Target, bacterial ureidoglycolate hydrolase: MNEQGNQSLTPISSDSPWLERCGTLLRPQNDPAVFGPADADLYFDADGRPRFYVMRIRRRPSVLKAMTRHHRVSQCLGSADAKPWWLAMAPSTESGCPPPASSIALIKFQPGEAIKLHPGTWHAGPFVREQSALFFNLELRTTNEDDHNSLALEHLLHLHLI

Starting nanobody binder, numbered sequentially along the chain: DVQLQESGGGSVQAGGSLTLSCTASGLVYRIFYTGWYRQAPGKERELIATILSDGRIKYKDSVQGRFIITRDNTGDNTKSTVTLQMNRLKPEDTAVYYCNTVLDDRPRGTWGQGTRVTVSS

Modelled complex:
């Protein structure tokens, strides 16, 4: 049944230690907490100019056909809504190599959680169950122009947004 | 994949102690972490204690200070035993406890069959 047929991903909790392979989870901290281990270290390429904006996404089919990565920034994503959201992620791979299906995780994030992606982390999404959703997105001004590497997966993966 | 054997568990009075054990064999050198989860009746499975291959340990607040996770590897690449010492047990700790061992190249890993722990008041 699981040999090269339809493959699917069920969610992994955002508190899984596996997430460290892909990024840094951010959870609410009480103001006025000081900088510490719960914070993400951000990377921006030396010549990169930051871009921070609110991204609207529409609900899309819950399938994964391709994944994308950025090398010049540690992109940050967080819901601007008070609803759960999902992101597919996999650790970085060698140049020209898509992530193996066995390394791909669908992560369910709780409301108020955000993610800092390590440079080179493969990702797809965000995915939501609502018809549209708002996300804070931190990247570079040029990320979508010169740092947008997408590769098709060998097999389509079905995503269970539960 | 690794093979897991869990042991321990059983029934104790509140305030008592129990020790759970999880022994992994096969691919031990590729283990990224071992975690203990628990699932109370009618609730979702929750992660309560983790030990990573680099030695870092993390506990959920509800068990911090009462539970102790440790690891003993035999021969670095044949067996790894992770132990959860559960002290000052409360009725709220009643659950099925699962060991989960995750390799560095995949997020799901291998789950034990579960070990029932019952704490009576």

All structures and binding effects here are computed predictions, not measurements.

Would the variant changing binder phenylalanine 32 to methionine be preferred over the starting design?

Prediction: Yes, it is expected to bind better, and the edit is kept. Both side chains at this CDR1 position rest against target Trp18 and Arg21. With the partners unchanged, flexible methionine may simply fit them more comfortably than a rigid ring does.

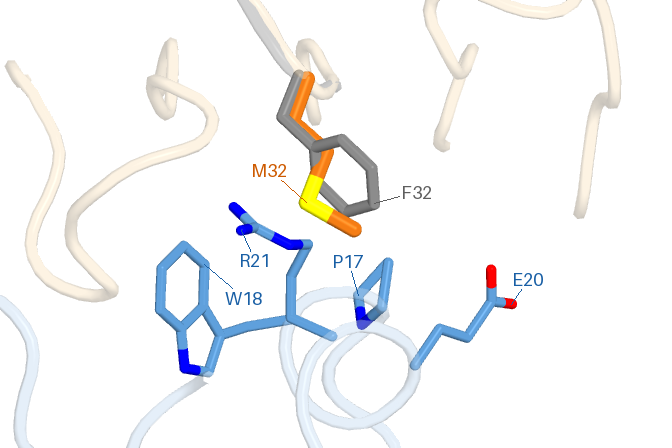
Phenylalanine 32 to methionine, with the old side chain gray, the new one orange, and target Pro17, Trp18, Glu20 and Arg21 blue. Only one of the repeated predictions is pictured each time, with dashes for its possible hydrogen bonds; the text counts only contacts that most of the models share.

What does changing binder arginine 106 to proline do to binding?

Prediction: It greatly weakens modelled binding, so arginine stays. This CDR3 residue only grazes target Trp18, Ser102 and Ser103, yet the proline variant cannot be placed reliably on the target. Proline restricts the backbone and may distort the loop.

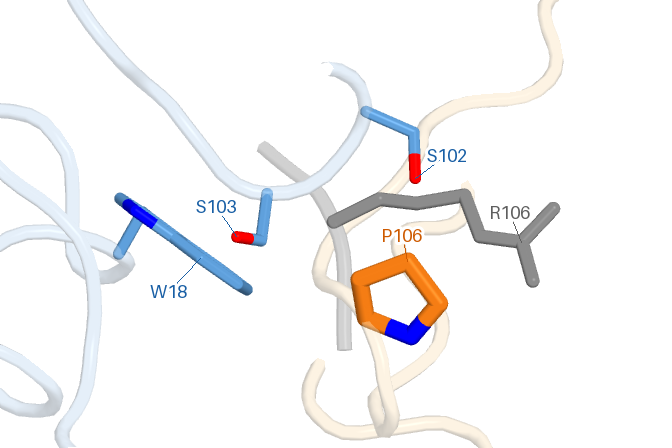
Arginine 106 to proline, overlaid on the earlier design's pose, with target Trp18, Ser102 and Ser103.

Does changing binder tyrosine 33 to leucine push affinity up or down?

Prediction: Computed affinity goes far down, and the edit is dropped. In CDR1, tyrosine lies against target Pro17 and Trp18, whereas leucine leaves the binding arrangement uncertain. A flat aromatic side chain probably suits those rings better than a branched one.

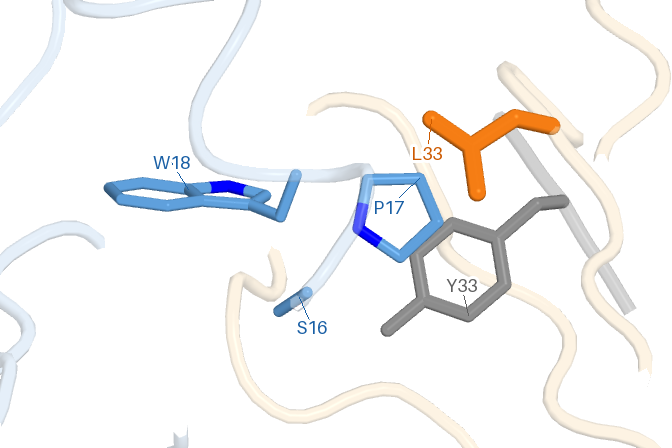
Tyrosine 33 to leucine, with target Ser16, Pro17 and Trp18.

Should changing binder arginine 56 to glutamine be avoided?

Prediction: Yes, expected binding drops sharply, so arginine remains. It reaches from CDR2 to form a salt bridge with target Glu20. The shorter, neutral glutamine makes no lasting contact with the target, which suggests that the charge pairing matters.

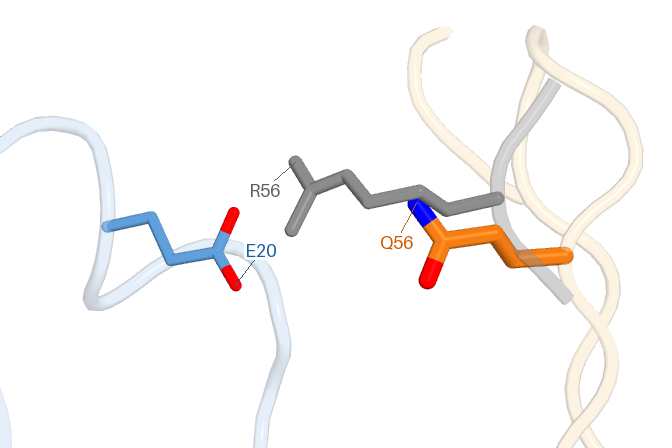
Arginine 56 to glutamine, with target Glu20.

Is binding worse or better on changing binder tyrosine 33 to arginine?

Prediction: Much worse in the model, and tyrosine is retained. Its packing against target Pro17 and Trp18 gives way to a complex with no dependable geometry. Arginine is large, but its flexible, charged chain seems a poor substitute for a ring on this largely nonpolar patch.

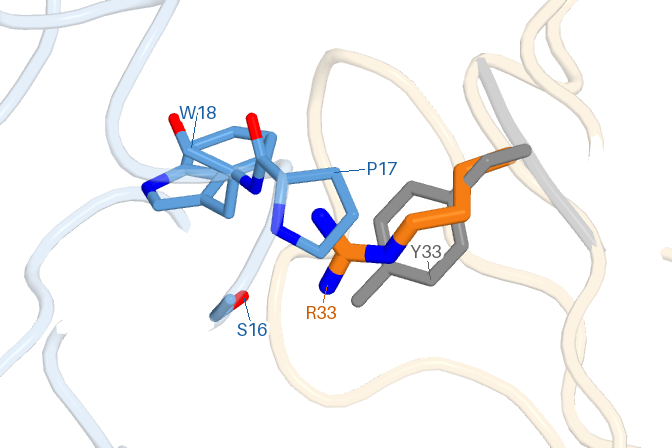
Tyrosine 33 to arginine, overlaid on the earlier design's pose, with target Ser16, Pro17 and Trp18.

Would changing binder aspartate 105 to asparagine improve on the best design so far?

Prediction: No, the variant is expected to bind less well and is set aside. Either residue at this CDR3 position only brushes target Trp18, Arg21, Ser102 and Ser103, so the contacts do not explain the loss. Aspartate's negative charge may help near the target's positive Arg21.

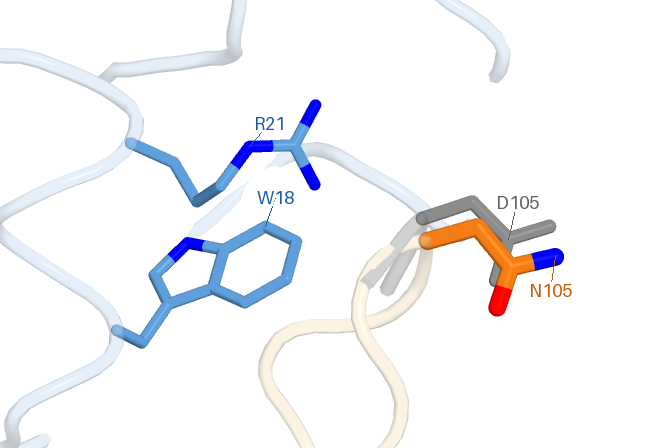
Aspartate 105 to asparagine, with target Trp18 and Arg21.

Would the variant changing binder arginine 56 to tyrosine be preferred for engaging the target?

Prediction: No, the best design so far is predicted to bind far better and stays in place. Tyrosine cannot reproduce the salt bridge to target Glu20, and no trustworthy placement emerges. As with glutamine, losing the positive charge is a likely cause.

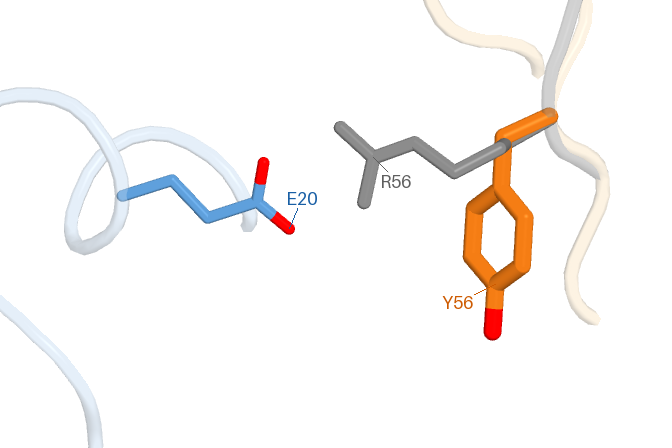
Arginine 56 to tyrosine, overlaid on the earlier design's pose, with target Glu20.

What happens to binding on changing binder arginine 106 to asparagine?

Prediction: Modelled binding weakens, and the edit is discarded. Glancing contacts with target Trp18 and Ser102 persist, the one with target Ser103 disappears, and binder Leu52 settles against target Pro17. These small shifts do not clearly explain the result, though both replacements suggest that arginine contributes more than its light contacts imply.

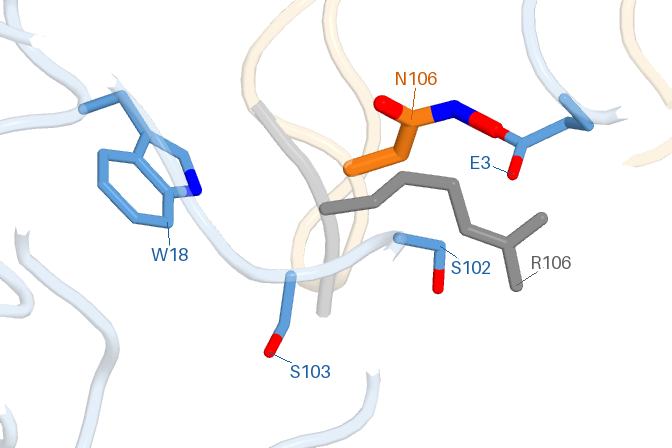
Arginine 106 to asparagine, with target Glu3, Trp18, Ser102 and Ser103.

Which way does changing binder leucine 52 to phenylalanine move affinity?

Prediction: Computed affinity goes up, and the edit is carried forward alongside binder Met32. Leucine at this CDR2 position only skims target Pro17 and Glu20, while phenylalanine sits against Pro17. Binder Leu47, in the framework, also comes to rest on that proline. The larger ring plausibly fills space that leucine leaves open.

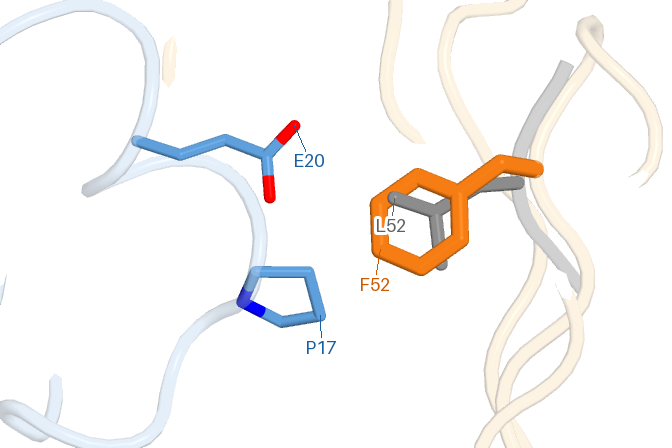
Leucine 52 to phenylalanine, with target Pro17 and Glu20.

Is binder arginine 108 to lysine an edit to avoid?

Prediction: No, it boosts predicted binding and joins Met32 and Phe52 in the best design so far. This CDR3 arginine scarcely reaches target Thr10, and lysine has no consistent target partner. The positive charge is conserved, and the contacts do not account for the gain.

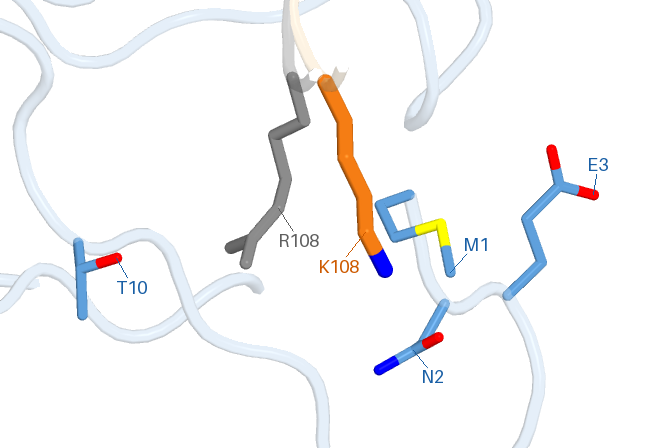
Arginine 108 to lysine, with target Met1, Asn2, Glu3 and Thr10.

Does changing binder lysine 108 to glycine make binding worse or better?

Prediction: Worse, as modelled, so lysine stays. Neither residue holds a contact with the target, which leaves no direct explanation. Glycine removes a charge and frees the backbone, and either change could affect the loop indirectly.

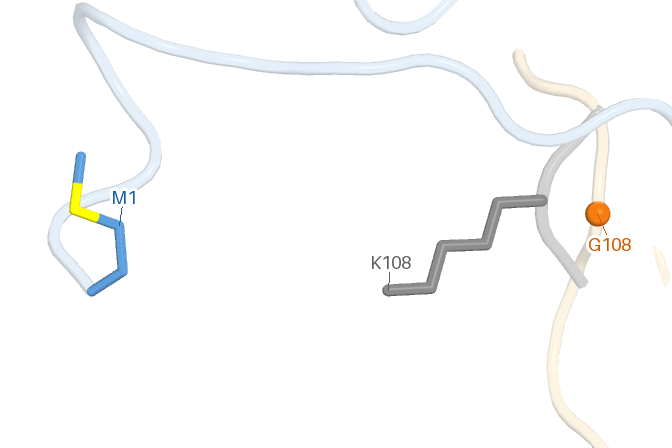
Lysine 108 to glycine, with target Met1.

Would changing nanobody tyrosine 29 to serine give a better binder?

Prediction: No, expected binding is about the same, and the edit is not adopted. Neither side chain at this CDR1 position steadily engages the target, which may be why exchanging a large ring for a small polar group matters so little.

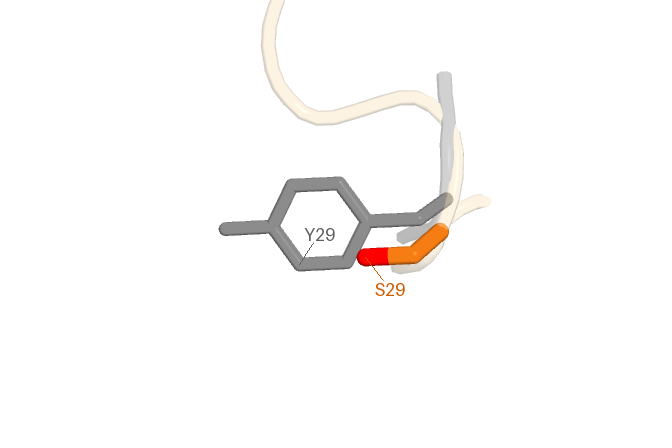
Tyrosine 29 to serine, with no target residue close enough to be drawn.

Would changing binder phenylalanine 52 back to leucine be preferred over the best design so far?

Prediction: No, computed binding is far stronger with phenylalanine, which is kept. In the current design its ring lies against target Pro17 and Glu20. Leucine holds on to Pro17 alone, and binder Leu47 loses its own contact with that proline. This supports the idea that the ring helps seat the surrounding surface.

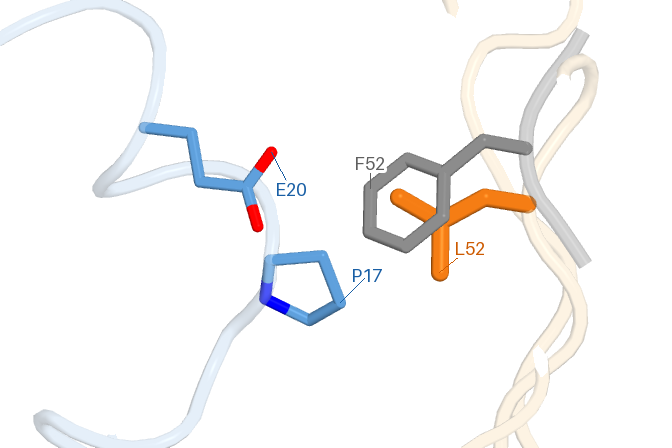
Phenylalanine 52 to leucine, with target Pro17 and Glu20.

What does changing binder tyrosine 33 to valine do to binding?

Prediction: It weakens predicted binding severely, so tyrosine stays. Valine still meets target Pro17 but no longer packs against target Trp18, and binder Leu47 loses its contact with the target's Pro17. Together with the leucine and arginine variants, this suggests that an aromatic ring is well suited to spanning the patch.

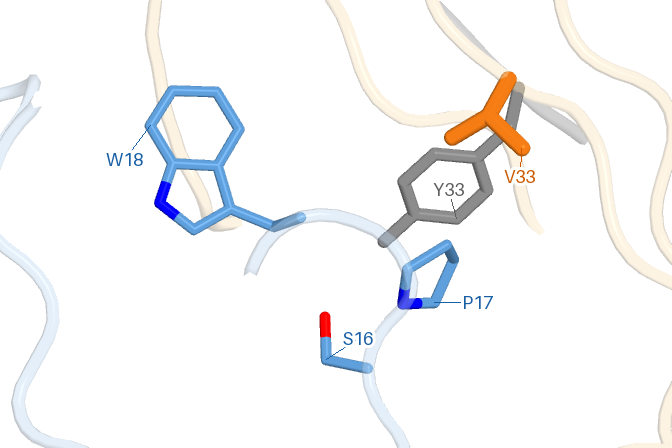
Tyrosine 33 to valine, with target Ser16, Pro17 and Trp18.

Does changing binder proline 107 to lysine raise or lower affinity?

Prediction: Modelled affinity falls steeply, and proline is retained. It nestles from CDR3 against target Trp18, Ser103 and Ala105, while the lysine variant has no reliable bound arrangement. A long, charged side chain may fit this spot poorly, and the loop may also lose useful rigidity.

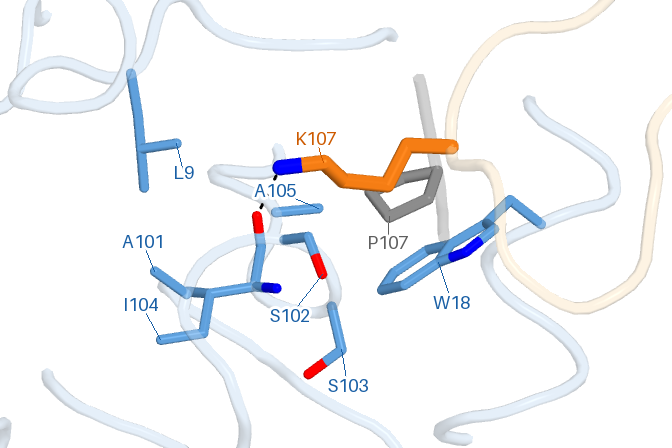
Proline 107 to lysine, with target Leu9, Trp18, Ala101, Ser102, Ser103, Ile104 and Ala105.

The best design overall carries phenylalanine 32 to methionine, leucine 52 to phenylalanine and arginine 108 to lysine. It is predicted to bind far better than the starting nanobody, and its interface is modelled with confidence.

Final sequence: DVQLQESGGGSVQAGGSLTLSCTASGLVYRIMYTGWYRQAPGKERELIATIFSDGRIKYKDSVQGRFIITRDNTGDNTKSTVTLQMNRLKPEDTAVYYCNTVLDDRPKGTWGQGTRVTVSS

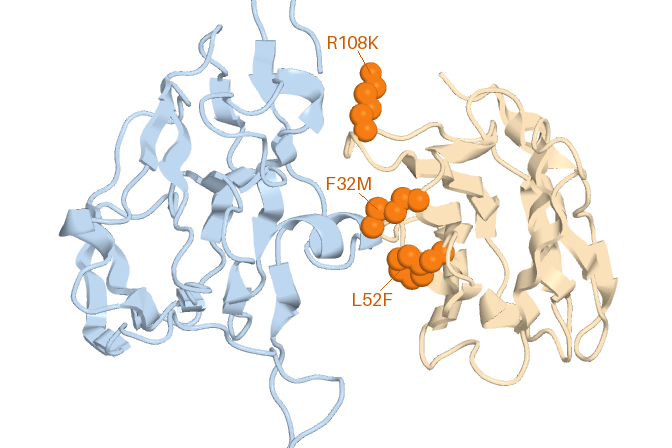
The whole final complex, with the target pale blue, the binder pale orange and the side chains that differ from the start as orange spheres.

The predictions favor a binder that surrounds the target's helical Pro17 and Trp18 with nonpolar and aromatic side chains. Binder Tyr33 spans both, and it is strongly preferred to leucine, arginine or valine. Against target Pro17, phenylalanine beats leucine at binder position 52. Against target Trp18, methionine beats phenylalanine at binder position 32, and compact proline far outperforms lysine at 107. Binder Leu47, Thr50 and Val102 complete this packing, although no variant tests them.

Beside that patch, the predictions favor a positive charge facing target Glu20. Binder Arg56 supplies it, and binder Lys58 also forms a salt bridge there in the final model, while binder Asp104 makes a backbone hydrogen bond to target Arg21. Of these, only Arg56 is tested. At the margins, the favored binder residues are Asp105, Arg106 and Lys108, despite little or no target contact.

The models argue against removing the ring at binder position 33 or 52, neutralizing 56, 105 or 106, replacing the proline at 107 with lysine, or putting glycine at 108. Sparse contact does not make a position free to change: of the edits tried, only tyrosine 29 to serine leaves predicted binding about the same.